# Designing a minibinder for a helix-turn-helix protein

The target is a helix-turn-helix domain-containing protein from Bacillales.

Target sequence: MSKQFRALAEEAAHKKSTCLDRGHYAPVPHDLFRRLIPIAREYDKGNVHMAALYTYLLAMVNGQPDNDRYMSAFPSVQRIADETGIGRNRIKPLCDVLEAVGLVKSAMDYTSNKRDKLYYPQYYSALTDEEIRANLDVLYGHSPESDLPNAL

Starting binder sequence: GLQPLLKEFRQLGAHLRQLGRKAFALVPYIDELYDQKDARGGNNSPAQEKELQDAIALYFATEAEKATVYDQLVAVYKQIMRAIAELIANS

The two are predicted to dock like this:
Amino acid sequence: MSKQFRALAEEAAHKKSTCLDRGHYAPVPHDLFRRLIPIAREYDKGNVHMAALYTYLLAMVNGQPDNDRYMSAFPSVQRIADETGIGRNRIKPLCDVLEAVGLVKSAMDYTSNKRDKLYYPQYYSALTDEEIRANLDVLYGHSPESDLPNAL
Amino acid sequence: GLQPLLKEFRQLGAHLRQLGRKAFALVPYIDELYDQKDARGGNNSPAQEKELQDAIALYFATEAEKATVYDQLVAVYKQIMRAIAELIANS
């Protein structure tokens, strides 16, 4: 490593090590930008905003293992909109895309008079590109008849 | 052949949309039942509590069926796309 970059690298490495020791972080998979967002953007350029939504949900996860809501985030739609700047009308479609690429699962919590939507961000997607494209084709209403060869 | 798969895909798609509308309607309905319970100070009669718990059970059953139908829809979609690819390769 050249001398001109060593001090920068050492400072970044030190801060990374400190952060890991303290545990005040949420890991973000490389896959998000390298694979999943590029595929999702083929369907809608605005799907890039799934990155802000996904990382927000990661930062909001409840890490207490003996909690009934362990590993979930449950911000309201309004709180998501306010804190991320994503329009309210885009949050559900972006969640649907995140589910289609395998980065989020969600469910309603109705236990004990609760009415919260729980988001379970996934730390990696187990889906192949073929599975993801099939999920997104279905989500976006692609008709398979449109891919048939011309007349026959 | 390809035509039965296309028919199945359309039927599964229609069914998924129907289940989606049902689940979407259940959320505000359950919310209203909870609002009524709150107005009673958190006290429901046995019949009122049954209505609430039945609605919640129906919501989760509907969501589970949606997940199953969605998986079937994607599986049929993959079969159709493979069949189209084979038709093109053999033309």

All structures and binding effects here are model predictions, so experiments might show something different.

## 1. Y34E+V74Y

On the binder's first helix, Y34 hydrogen-bonds to the backbone of target Y110 and rests against target N113 and R115. On its second, V74 touches target V138. What does Y34E+V74Y do?

Prediction: The design is predicted to bind far more weakly, so the start remains the working design. No reliable pose emerges. Losing the ring at 34 or crowding position 74 could be responsible.

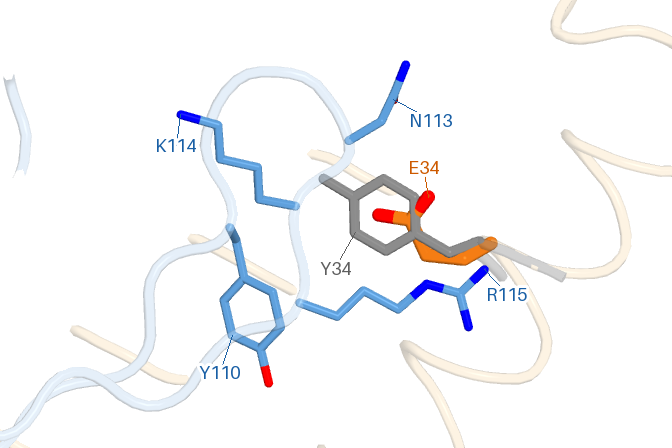
Y34E overlaid on the earlier pose, with the old side chain gray, the new one orange, and target Y110, N113, K114 and R115 blue. In every panel, a dashed line is a polar contact in that particular model; the text counts only contacts that most of the models share.

## 2. I84V

Binder I84, late in the second helix, lies against target D147 and L148. How much does the one carbon removed by I84V matter?

Prediction: Predicted affinity is lower, and I84 stays. The new contacts are uncertain, but valine may be too short to cover this patch.

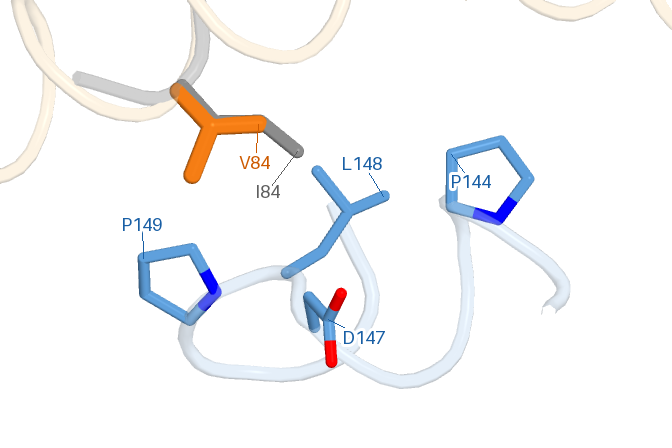
I84V beside target P144, D147, L148 and P149.

## 3. F9P+I88G

Binder F9, in the first helix, meets target P144, while binder I88, in the second, meets target P149. What follows from F9P+I88G?

Prediction: The pair is expected to hurt and is dropped. The binder cannot be placed with confidence. Both changes remove nonpolar surface, and both proline and glycine tend to destabilize helices, so either could contribute.

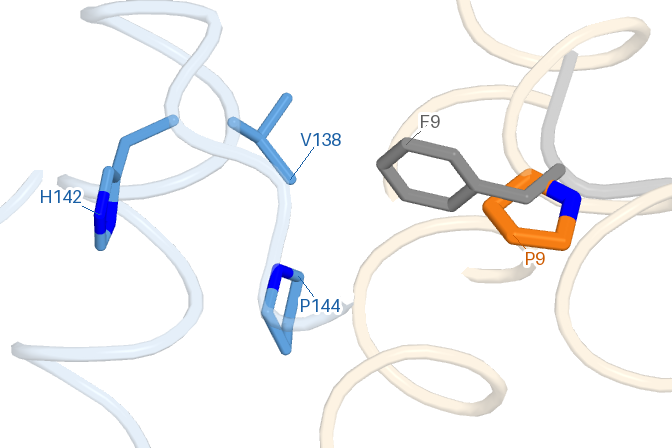
F9P with target V138, H142 and P144.

## 4. I56W

From the second helix, binder I56 presses against target Y110. How does a large aromatic side chain, I56W, fare here?

Prediction: This is a poorer predicted binder, so isoleucine remains. There is no dependable pose to inspect, though tryptophan may be too bulky to share the target's tyrosine with binder I30, Y59 and F60.

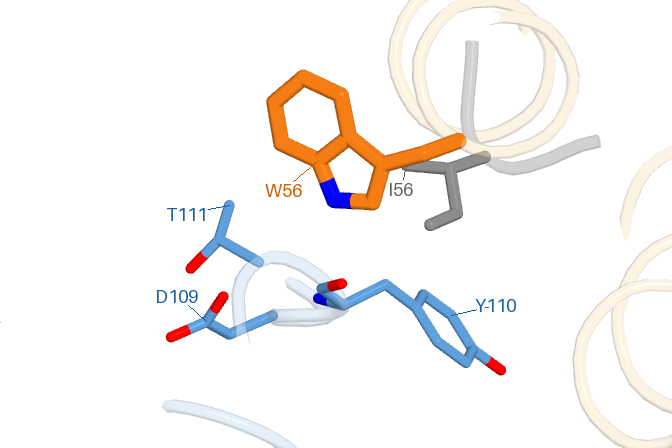
I56W near target D109, Y110 and T111.

## 5. L16V

Binder L16 sits in the first helix and makes no consistent contact with the target. Does L16V make a difference?

Prediction: The design is superior by the score and becomes the working design. V16 has no lasting contact either. Elsewhere, binder I84 gains target P144, binder V74 and M81 lose target V138 and D147 respectively, and binder Y70 loses its hydrogen bond to the backbone of target N135. These shifts do not readily explain the gain.

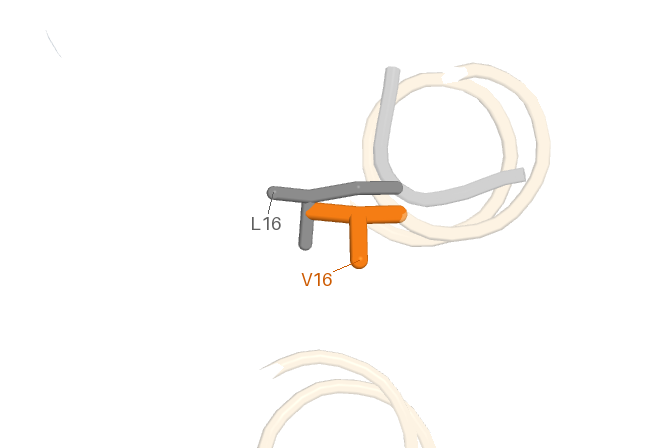
L16V, with no target residue near enough to draw.

## 6. L2V

At the start of the first helix, binder L2 touches target L148. What happens when L2V shortens it?

Prediction: Predicted affinity is about the same, and L2 is retained. Valine still reaches target L148, which may be all this position requires. Binder Y70 gains a hydrogen bond to target N135, while binder Y77 loses contact with target V138.

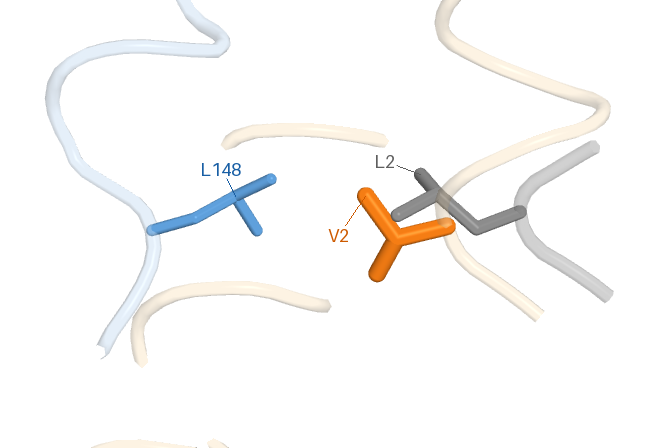
L2V next to target L148.

## 7. I30S

Binder I30 contacts target Y110 from the first helix. What is the effect of I30S, which puts a small polar group there?

Prediction: The change is expected to hurt greatly and is discarded. No trustworthy pose results. Serine probably cannot replace the nonpolar surface that isoleucine offers the target's ring.

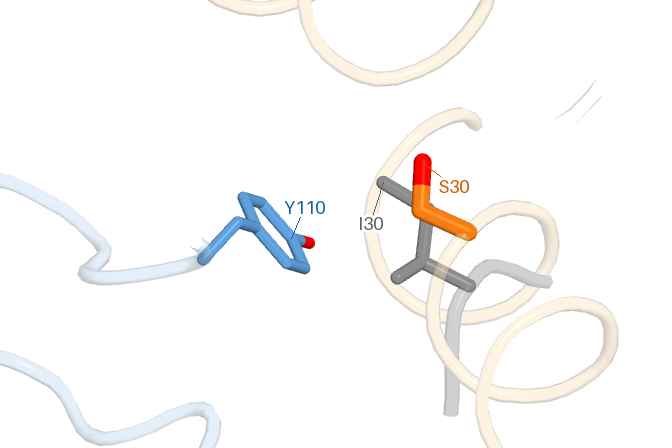
I30S alongside target Y110.

## 8. D31F+D35R

Two first-helix aspartates of the binder engage target R115, D31 through a backbone hydrogen bond and D35 through a salt bridge. How does D31F+D35R compare?

Prediction: It is a far poorer predicted binder, so both aspartates stay. Its placement is unresolved. Removing two negative charges and adding a positive one plausibly repels the target's arginine, although the two changes cannot be judged separately.

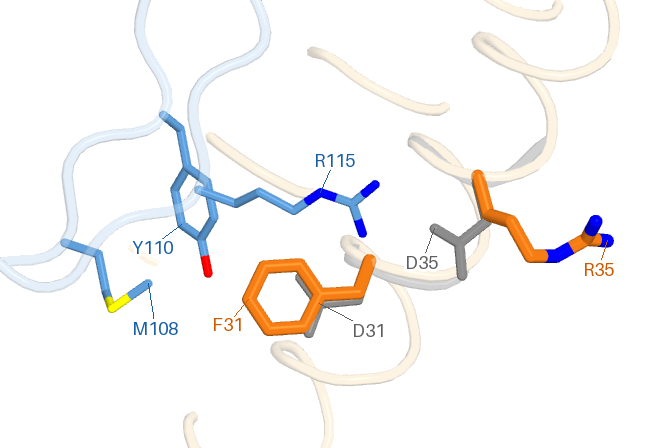
D31F+D35R overlaid on the earlier pose, with target M108, Y110 and R115.

## 9. Y70L

In the working design, binder Y70, midway along the second helix, leans on target V138. What comes of exchanging its ring for an aliphatic side chain with Y70L?

Prediction: The design is predicted to bind far more tightly, and Y70L is carried forward. L70 only grazes target N135 and V138, but the binder's first helix gains contacts: V16 meets target V138, R17 hydrogen-bonds to that residue's backbone, and F24 reaches target K92. Binder Y77 loses its contacts with target D137 and V138. The smaller leucine may let the first helix settle closer to the target.

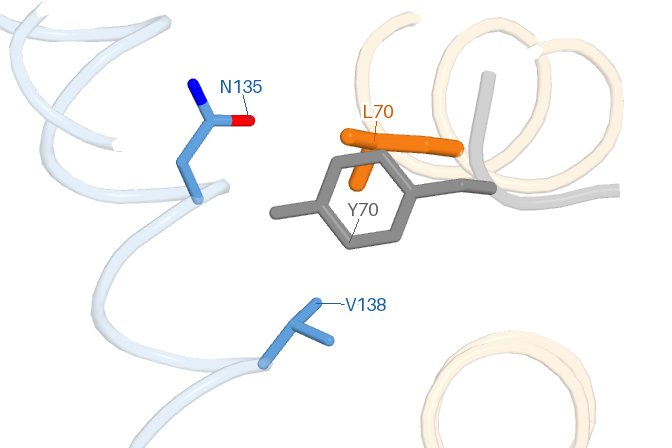
Y70L with target N135 and V138.

## 10. L87F

Near the end of the second helix, binder L87 rests on target L152. What does a ring do here, as in L87F?

Prediction: The two designs are roughly level by the score, and L87 stays. F87 touches both target P149 and L152, but binder I88 loses its hold on that proline, so one contact may simply replace another.

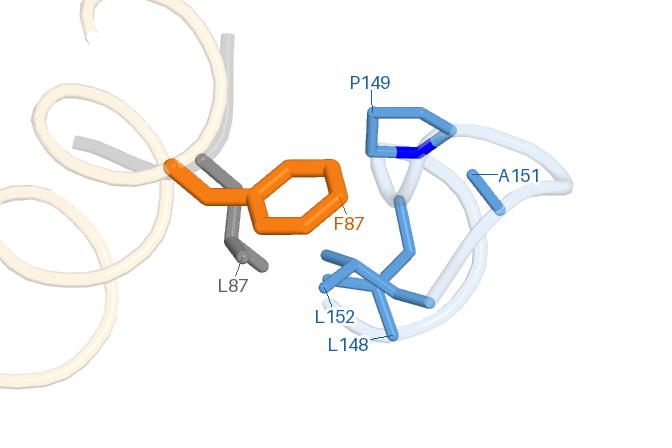
L87F among target L148, P149, A151 and L152.

## 11. R17E+F60L

Binder R17, in the first helix, hydrogen-bonds to the backbone of target V138. Binder F60, in the second, sits against target Y110. Where does R17E+F60L leave the design?

Prediction: Predicted affinity is lower, and neither change is kept. Neither new residue holds a steady contact, and binder V16 and F24 lose target V138 and K92, although binder Y77 regains target D137. Glutamate cannot donate arginine's hydrogen bond, and leucine has less reach than phenylalanine; either might account for the decline.

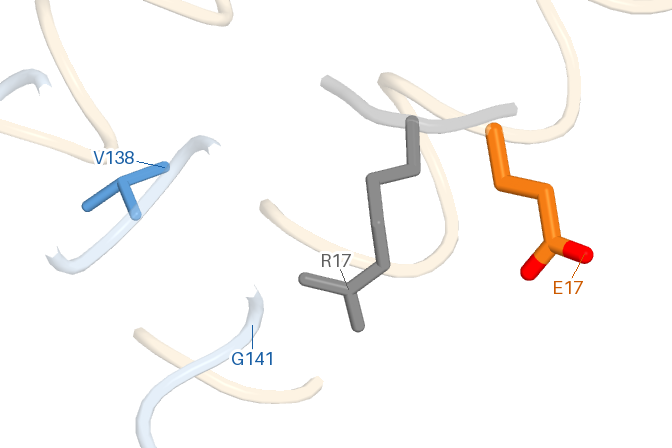
R17E near target V138 and G141.

## 12. Y34F+L73A

Binder Y34 lies against target Y110, N113 and R115 and hydrogen-bonds to the Y110 backbone. Binder L73, in the second helix, contacts target V138. What results from trimming both with Y34F+L73A?

Prediction: This is a better predicted binder and becomes the working design. F34 keeps the same neighbors without the hydrogen bond, and A73 just brushes target V138. Binder L6 gains target P144, and binder F9 gains target D137 and V138. The ring at 34 seems to matter more than its hydroxyl, and alanine may make room for the first helix, but neither change can be credited alone.

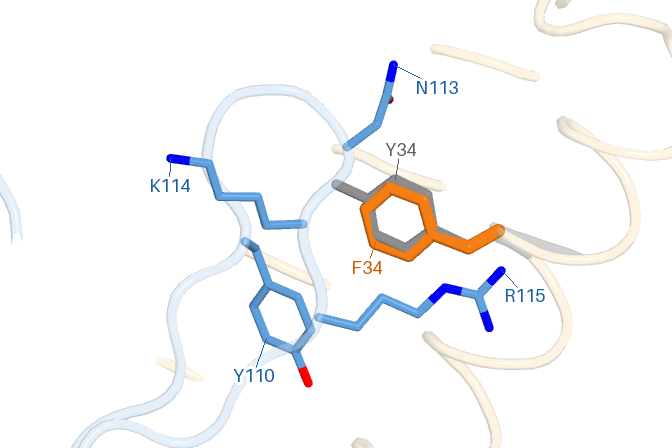
Y34F beside target Y110, N113, K114 and R115.

## 13. I56V

Binder I56 still meets target Y110 from the second helix. How does the smaller side chain of I56V perform?

Prediction: It is expected neither to help nor to hurt appreciably, so I56 remains. Valine preserves the contact. Taken with I56W, this suggests a site suited to compact nonpolar residues.

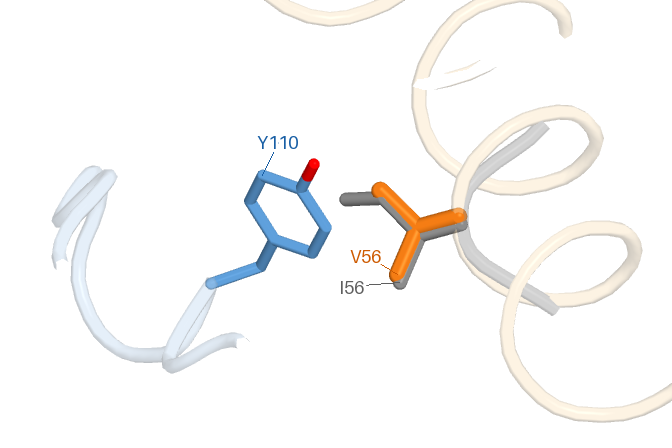
I56V next to target Y110.

## 14. I80L

Binder I80, in the second helix, touches target P144. I80L keeps the size and moves the branch point. Does that matter?

Prediction: The design is predicted to bind about as tightly, and I80 stays. Leucine meets the same proline, and binder R10 adds a hydrogen bond to target S143. Either shape apparently covers the proline adequately.

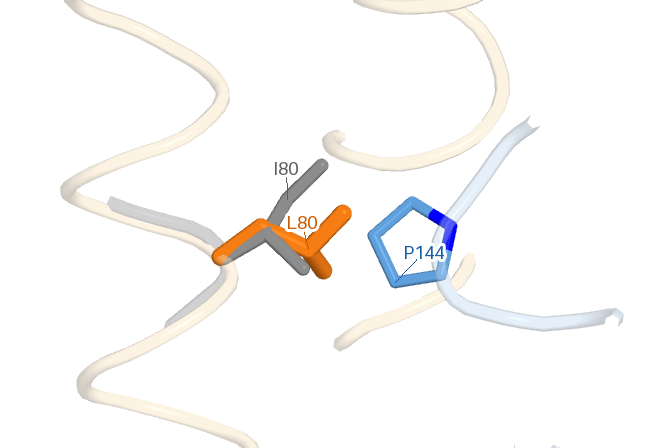
I80L against target P144.

## 15. K78Y

Binder K78, also in the second helix, lies along target E130 and E131 and forms a salt bridge with the latter. What happens when K78Y removes the charge?

Prediction: Predicted affinity is essentially unchanged, and the working design keeps K78. Y78 touches only target E130. Binder R10 loses its salt bridge to target E145, while binder Y77 gains a hydrogen bond to target D147. These shifts may offset each other, or the salt bridges may contribute little.

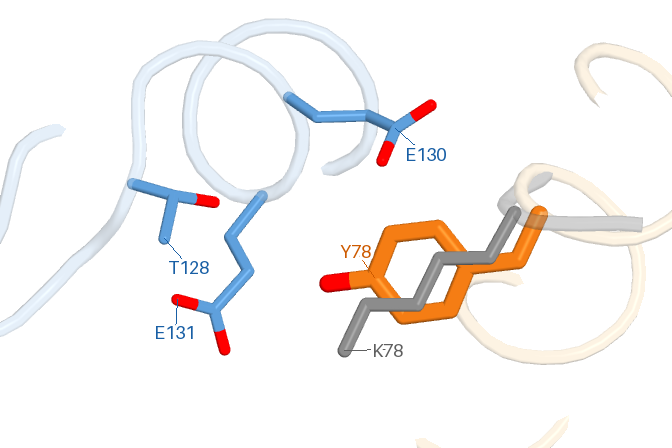
K78Y with target T128, E130 and E131.

## What the target wants from a binder

The best overall is design 12, which carries L16V+Y34F+Y70L+L73A. It is predicted to bind far more tightly than the start, with a confidently modelled interface.

Final sequence: GLQPLLKEFRQLGAHVRQLGRKAFALVPYIDELFDQKDARGGNNSPAQEKELQDAIALYFATEAEKATVLDQAVAVYKQIMRAIAELIANS

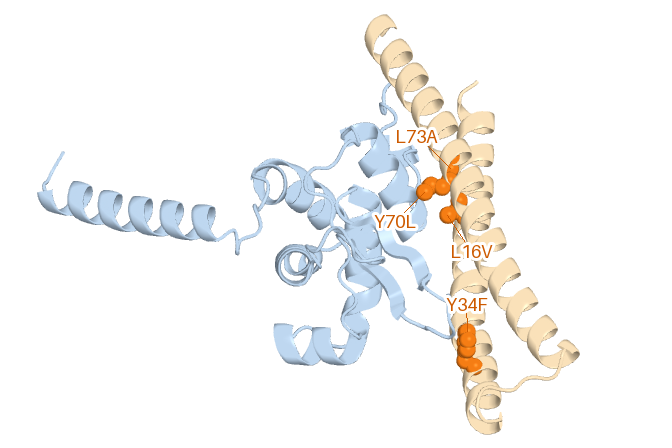
The whole final complex, with the target pale blue, the binder pale orange and side chains that differ from the start as orange spheres.

Around target Y110, the predictions favor a nonpolar cluster of binder I30, F34, I56, Y59 and F60. Position 34 appears to want a ring but can do without a hydroxyl, and position 56 accepts isoleucine or valine. Beside target R115 they favor acidic binder residues, with D35 and D38 forming salt bridges and D31 nearby.

Near target V138, the predictions favor modest bulk on the binder: leucine at 70 most clearly, valine at 16, and alanine at 73, tested only together with Y34F. Binder R17 supplies a hydrogen bond there. Along the target stretch from P144 to L152, they favor hydrophobic cover from binder F9, I80, I84 and L87, with some latitude at 80 and 87.

The predictions argue against serine at binder position 30, tryptophan at 56 and valine at 84. On the weaker evidence of paired changes, they also discourage reversing the charge at 17 or 35, placing glutamate at 34 or tyrosine at 74, and putting proline or glycine into the helices.